Client: The target is bacterial glutamate 5-kinase.

Target sequence: MPRRLRLKNRKRWIFGAPPAGEITVDEGATAAILERGSSLLPKGIKSVTGNFSRGEVIRICNLEGRDIAHGVSRYNSDALRRIAGHHSQEIDAILGYEYGPVAVHRDDMITR

Starting binder: MSLEEIKEDIVEEIEDYMDDLAEDLIDQGEFDPNNPKDVKQFYKDTEIKLKEVIRDYFGEEPTPEQRKVIKEIWKAFDAYHLKVVKRLKKEAQ

Predicted structure:
Amino acid sequence: MPRRLRLKNRKRWIFGAPPAGEITVDEGATAAILERGSSLLPKGIKSVTGNFSRGEVIRICNLEGRDIAHGVSRYNSDALRRIAGHHSQEIDAILGYEYGPVAVHRDDMITR
Amino acid sequence: MSLEEIKEDIVEEIEDYMDDLAEDLIDQGEFDPNNPKDVKQFYKDTEIKLKEVIRDYFGEEPTPEQRKVIKEIWKAFDAYHLKVVKRLKKEAQ
């Protein structure tokens, strides 16, 4: 199956899933997501609402509370709270483990 | 799906992931391709992803035939990582 079809199917699934929680991101992360289609990195996270596990769909909001994207979280909600605002290279030092440098990858995200 | 088709899918997925991740990290100020520590971390980050993708396709107990394909995938991954880092160093000049 071609990559474009796999990504299209994955994004369709994300669009239909009810969010398990919410991540609020700063202005830089908002612009990166909406204008450049970038992944969300921990340093762009301002706050995390709700309790969710790695692999759940979450809502991404700007500082004004507007829903800008939905995506699959690479870390559980408690982990995200601990790494929020930090450089991605600090993840392992903060958590004692890592699942890579992104909080939500661009391929697992759909902008609203 | 044949093993050859699976190999092609995995290689394409990880190469695309690697390109996208490098772009994300550079754009957001988290990767200097001229810094060997950052290059090592970039390899580690993409290695983590490839391990996940391989596990998703082949599970935890691949057959001998599947293990041969997995070795070919890692060879392609290592080659692509060198190619990407070389390109990024050139672009950073």

Consultant: All structures and effects here come from computational prediction, not measurement.

Client: Round 1 makes the binder swaps Q28L and K44R. What happens?

Consultant: The pair comes out behind the starting design in the prediction. L28 still touches target L41 but loses glutamine's hydrogen bonds to S39 and K43, while R44 keeps the salt bridge to target E98. The lost bonds are the likelier cost, and the start remains the template.

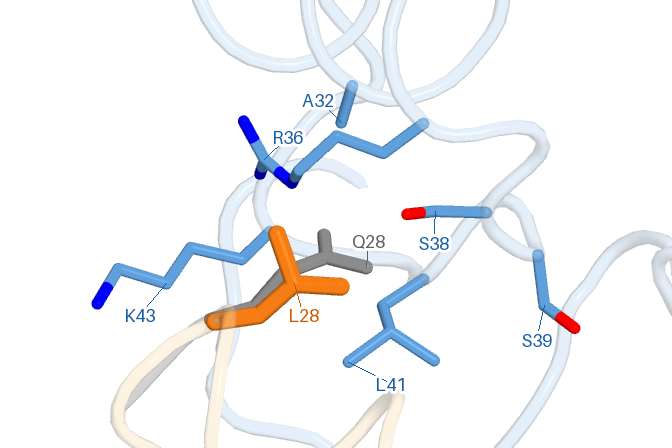
Q28L near target S39, L41 and K43, with the old side chain gray, the new one orange and target residues blue. Here and below, any dashes link polar atoms that lie close in one sampled model; the text follows the consensus of the predictions, so the two can differ.

Client: What about L21K with E52R?

Consultant: Predicted binding is sharply reduced, with no reliable bound arrangement. L21 rested on target P101, and E52 formed salt bridges with target R54 and R74. Burying a lysine or facing arginines with another arginine could each be costly.

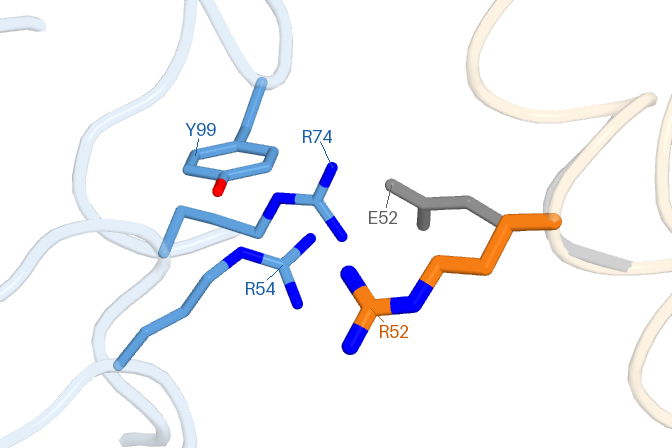
E52R, overlaid on the earlier pose, near target R54 and R74.

Client: And D20N, T46N, W74Y and D78N together?

Consultant: They are predicted to improve binding, and become the template. The contacts don't explain it: N20 still touches target R106 but gives up aspartate's salt bridges to R3 and R106, although it also removes a like charge near D107. The other positions make no lasting target contact.

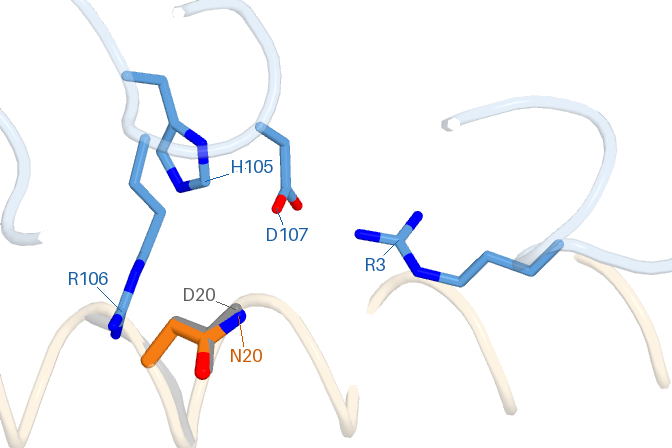
D20N near target R3, R106 and D107.

Client: Round 4 brings D16N, Y17F, N20Q and D38W.

Consultant: That set is computed to be unfavorable. N16 loses the salt bridge to target R3, and W38 trades a hydrogen bond with target Q89 for packing. F17 and Q20 keep their contacts with target H105 and R106. The lost polar interactions are plausible causes.

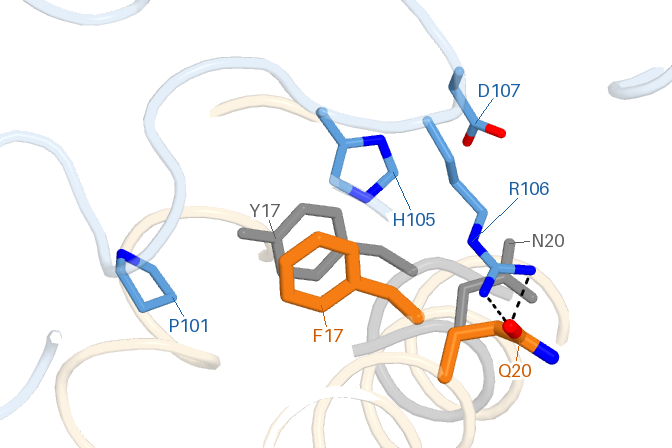
N20Q and Y17F near target H105 and R106.

Client: How do D16K and L25I fare?

Consultant: They come out far behind in the prediction. D16 paired with target R3, whereas K16, positive like the arginine, finds no stable partner. I25 only grazes target L41, where leucine packed. Both losses may contribute.

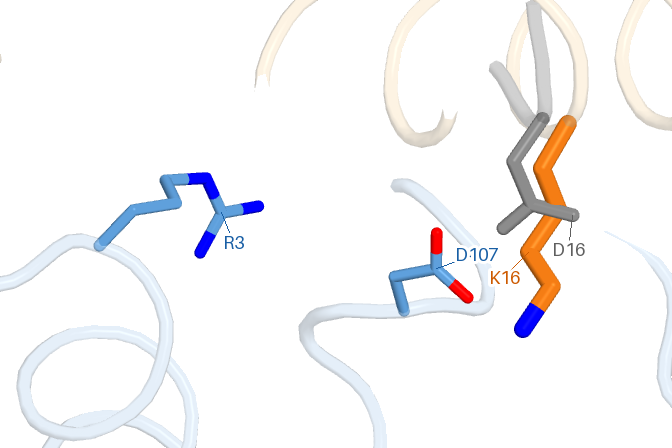
D16K near target R3 and D107.

Client: What of Y17H, N20R, D27F and Q28Y?

Consultant: Predicted binding is essentially unchanged, so the template stays. R20 gains a salt bridge to target D107 but sits near positive R3 and R106. F27 exchanges a salt bridge with target R36 for packing on A32 and R36. Y28 loses the hydrogen bond to target S39 but packs against K43, and H17 stays on target H105. Gains and losses may cancel.

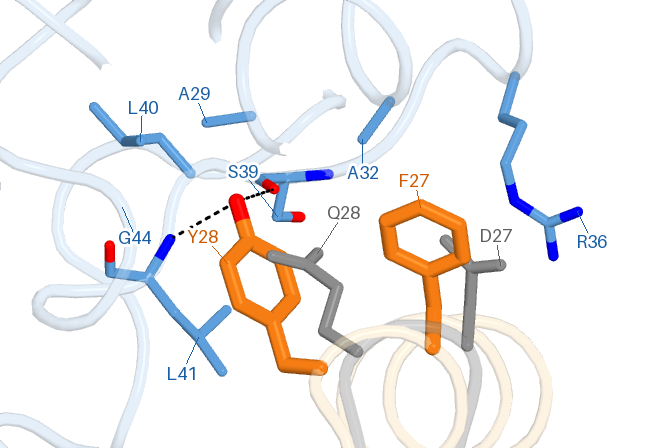
Q28Y and D27F near target A32, R36, S39 and L41.

Client: Round 7 is D56E alone.

Consultant: It comes out level in the prediction and isn't kept. Neither acid at this position in the binder's second helix holds a contact with the target.

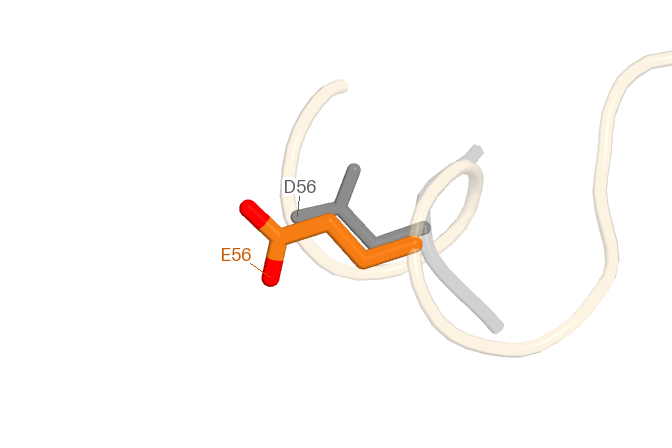
D56E, with no target residue close enough to draw.

Client: And N20D together with D56E?

Consultant: This pair is predicted to strengthen binding and becomes the template. D20 regains its salt bridge to target R106, apparently outweighing the nearby negative D107. Since D56E alone was neutral, the aspartate probably deserves the credit. That also suggests the gain in round 3 came from somewhere among T46N, W74Y and D78N.

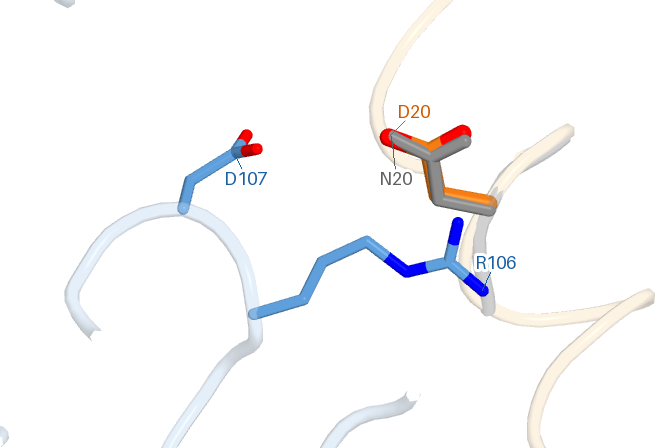
N20D near target R106 and D107.

Client: What does Y17H do by itself?

Consultant: It is predicted to weaken binding. Histidine still packs against target H105 and even adds a hydrogen bond to it, so the contacts give no clear reason. Tyrosine's larger ring may cover that surface better.

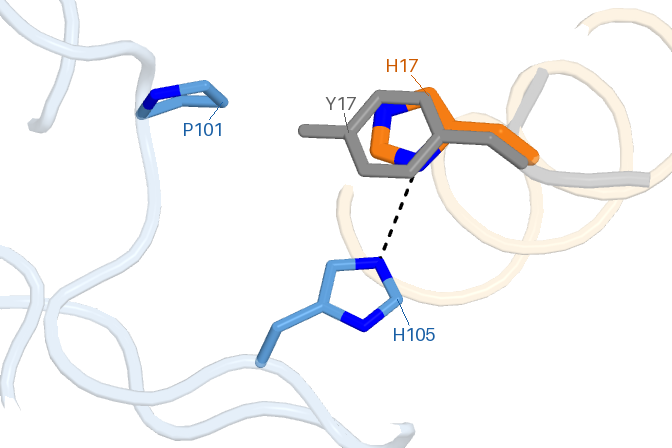
Y17H near target P101 and H105.

Client: And Y57H?

Consultant: Predicted binding is about the same, and the template stands. Y57 only brushed target R6, so little seems lost when histidine makes no lasting contact.

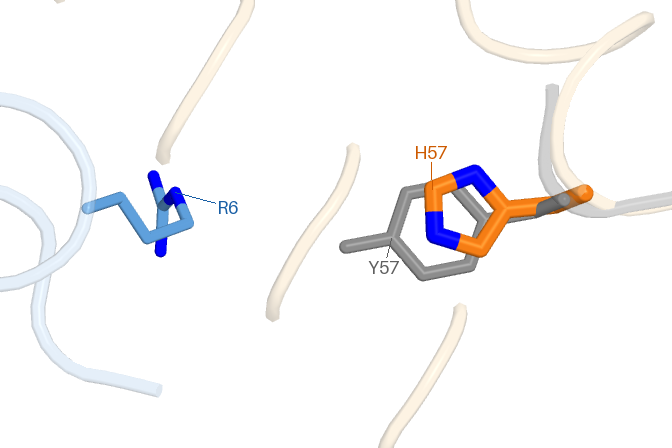
Y57H near target R6.

Client: Round 11 combines Y17F, E30D, Q41N and E52L.

Consultant: These are computed to be highly unfavorable, leaving no dependable pose. In the template, the binder's loop residue E30 lies against target L41, K43 and H87 and hydrogen-bonds to both the backbone and side chain of S88. Aspartate may fall short of that site, and L52 cannot pair with target R54 and R74. The contacts of Y17 with target H105 and Q41 with target Q89 are also at stake, so the blame can't be assigned.

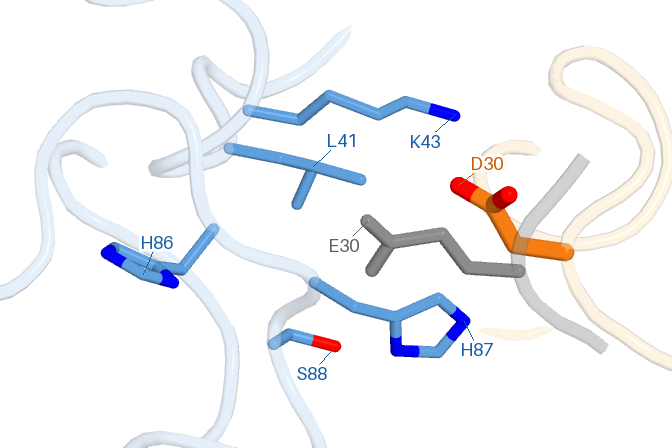
E30D, overlaid on the earlier pose, near target K43, H87 and S88.

Client: What about E30T alone?

Consultant: It is predicted to impair binding severely, and again the binder has no convincing placement. This single swap marks E30 as a likely anchor. Threonine can form hydrogen bonds, but it lacks glutamate's charge and probably its reach to target S88.

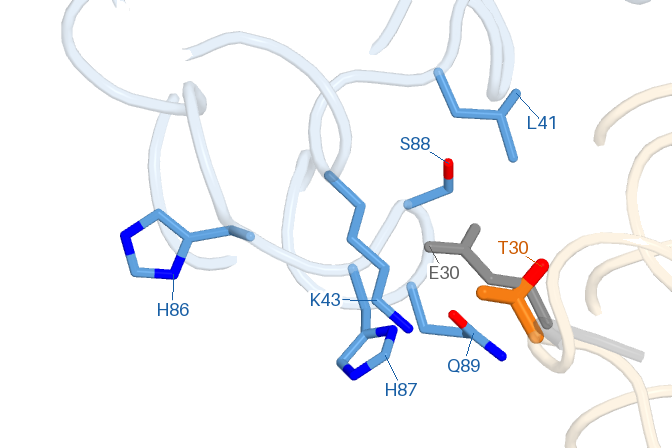
E30T near target L41, K43, H87 and S88.

Client: How about D9E with D20N?

Consultant: The pair comes out behind in the prediction. E9 gains a salt bridge to target R6, where D9 merely grazed M1. N20, however, has a hydrogen bond to target R106 in place of the salt bridge. The peripheral gain apparently fails to repay that loss.

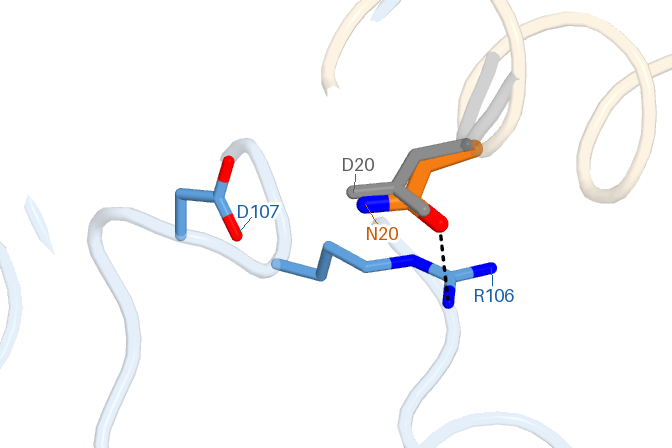
D20N near target R106 and D107.

Client: Round 14 pairs D16E with I48R.

Consultant: Predicted binding is greatly reduced. E16 preserves the salt bridge to target R3. I48 packed on target E98 and Y99, and R48 stays on Y99 while forming a salt bridge with E98. But binder E52 loses its bridge to target R54, and binder Q41 leaves target Q89. I suspect the long, charged arginine disturbs its neighbors, though it isn't isolated here.

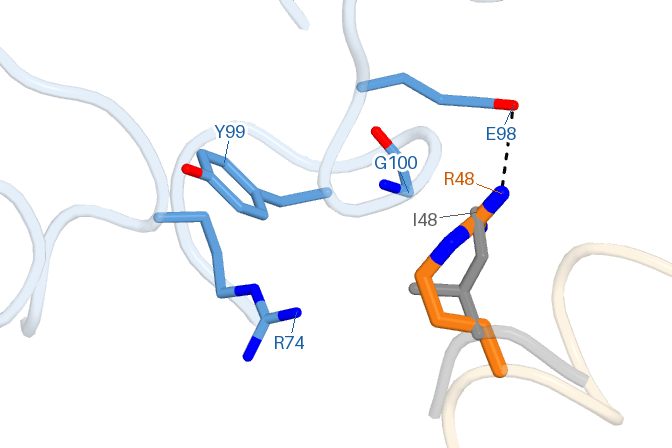
I48R near target R74, E98 and Y99.

Client: What follows from Y17N and E23D?

Consultant: They are predicted to weaken binding. N17 hydrogen-bonds to target H105 but gives up the ring's packing, and the shorter D23 barely reaches target R106, losing a salt bridge. Both positions seem to need their size.

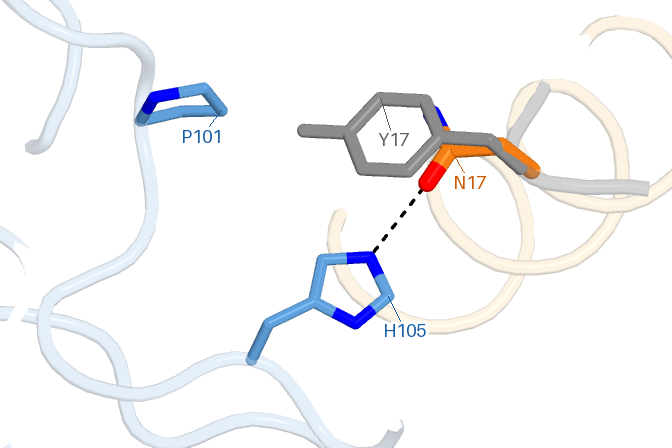
Y17N near target P101 and H105.

Client: And L21T?

Consultant: It is computed to be unfavorable. Leucine sat against the nonpolar ring of target P101, while the smaller, more polar threonine only skims P101 and H105. New contacts elsewhere, including binder L25 on P101, apparently don't compensate.

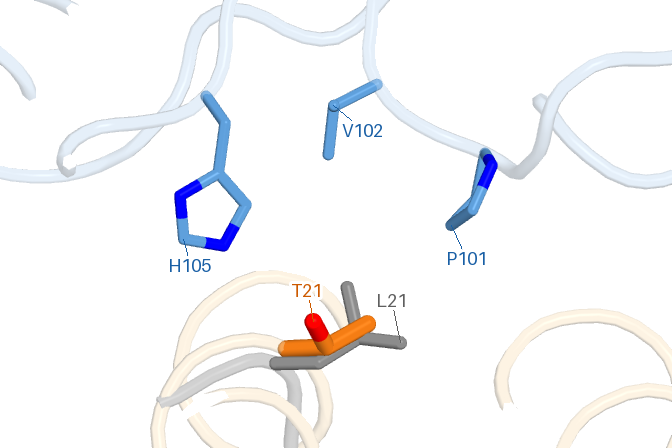
L21T near target P101, V102 and H105.

Client: What about E30A with E52Q?

Consultant: The prediction puts them far behind, with no trustworthy pose. Alanine has no side-chain group to bond with target S88, and glutamine lacks the charge for target R54 and R74. Given E30T, the loss of E30 might suffice by itself.

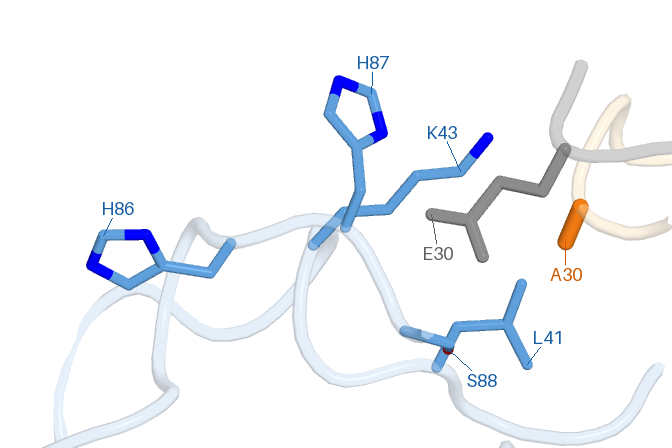
E30A, overlaid on the earlier pose, near target K43, H87 and S88.

Client: Round 18 is Q41F.

Consultant: Predicted binding is improved, and this becomes the template. Both side chains pack against target Q89 from the binder's second helix. With no new partner to explain the gain, my inference is that the flat, rigid ring offers a better packing surface.

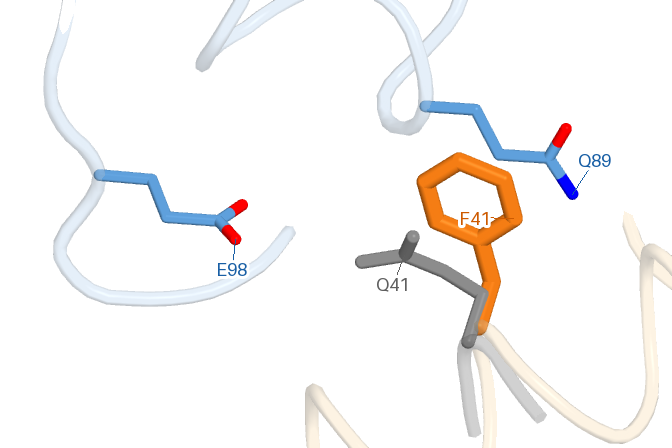
Q41F near target Q89 and E98.

Client: And D20N alone on this template?

Consultant: It is predicted to impair binding greatly. N20 touches target R106 without the salt bridge, and the binder shifts. Y17 picks up target R74 and D107, but L21 leaves target P101 and D27 loses target R36. The charge at position 20 appears to help hold the first helix in place, at least in this template.

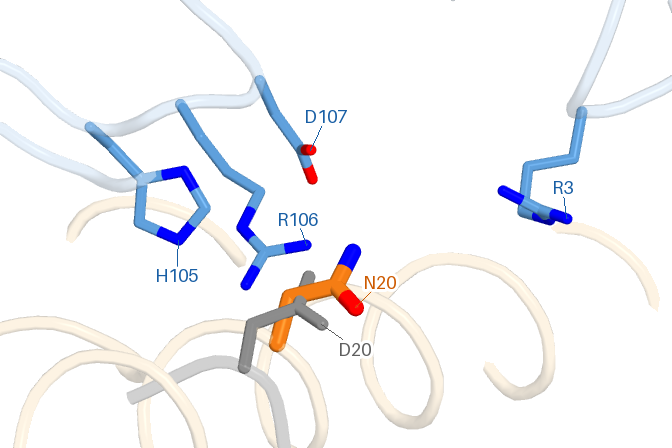
D20N near target R3, H105, R106 and D107.

Client: Which design is best overall?

Consultant: The round 18 template, which comes out far ahead of the start in the prediction and has a confidently modelled interface. It carries Q41F, T46N, D56E, W74Y and D78N, with D20 restored.

Its sequence: MSLEEIKEDIVEEIEDYMDDLAEDLIDQGEFDPNNPKDVKFFYKDNEIKLKEVIREYFGEEPTPEQRKVIKEIYKAFNAYHLKVVKRLKKEAQ

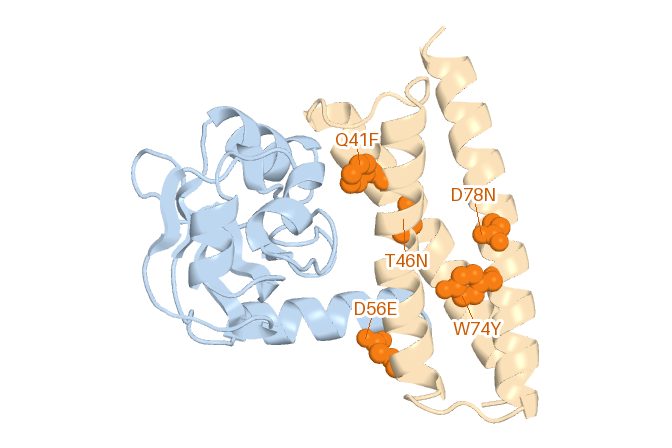
The final complex, with the target pale blue, the binder pale orange and side chains that differ from the start as orange spheres.

Client: So what does this target want from a binder?

Consultant: The predictions favor acidic side chains facing its arginines, with packing residues in between. Single swaps give the firmest support to binder E30 reaching target S88, D20 pairing with R106, Y17 covering H105, L21 on P101 and F41 on Q89.

Combined swaps suggest, less firmly, keeping an acid at binder position 16 for target R3, glutamates at 23 for R106 and at 52 for R54 and R74, Q28 for hydrogen bonding to S39, L25 against L41 and I48 against E98 and Y99. Binder D24, which bonds to target S39 and R106, was never varied, while positions 56 and 57 tolerate the changes tried.

The predictions argue against shortening E30, neutralizing D20, shrinking Y17 or L21, and putting positive charges at 16, 21, 48 or 52, though those charges were only tried alongside other swaps. An added hydrogen bond or salt bridge is no guarantee of better predicted binding, especially when it costs packing or an existing charge pair.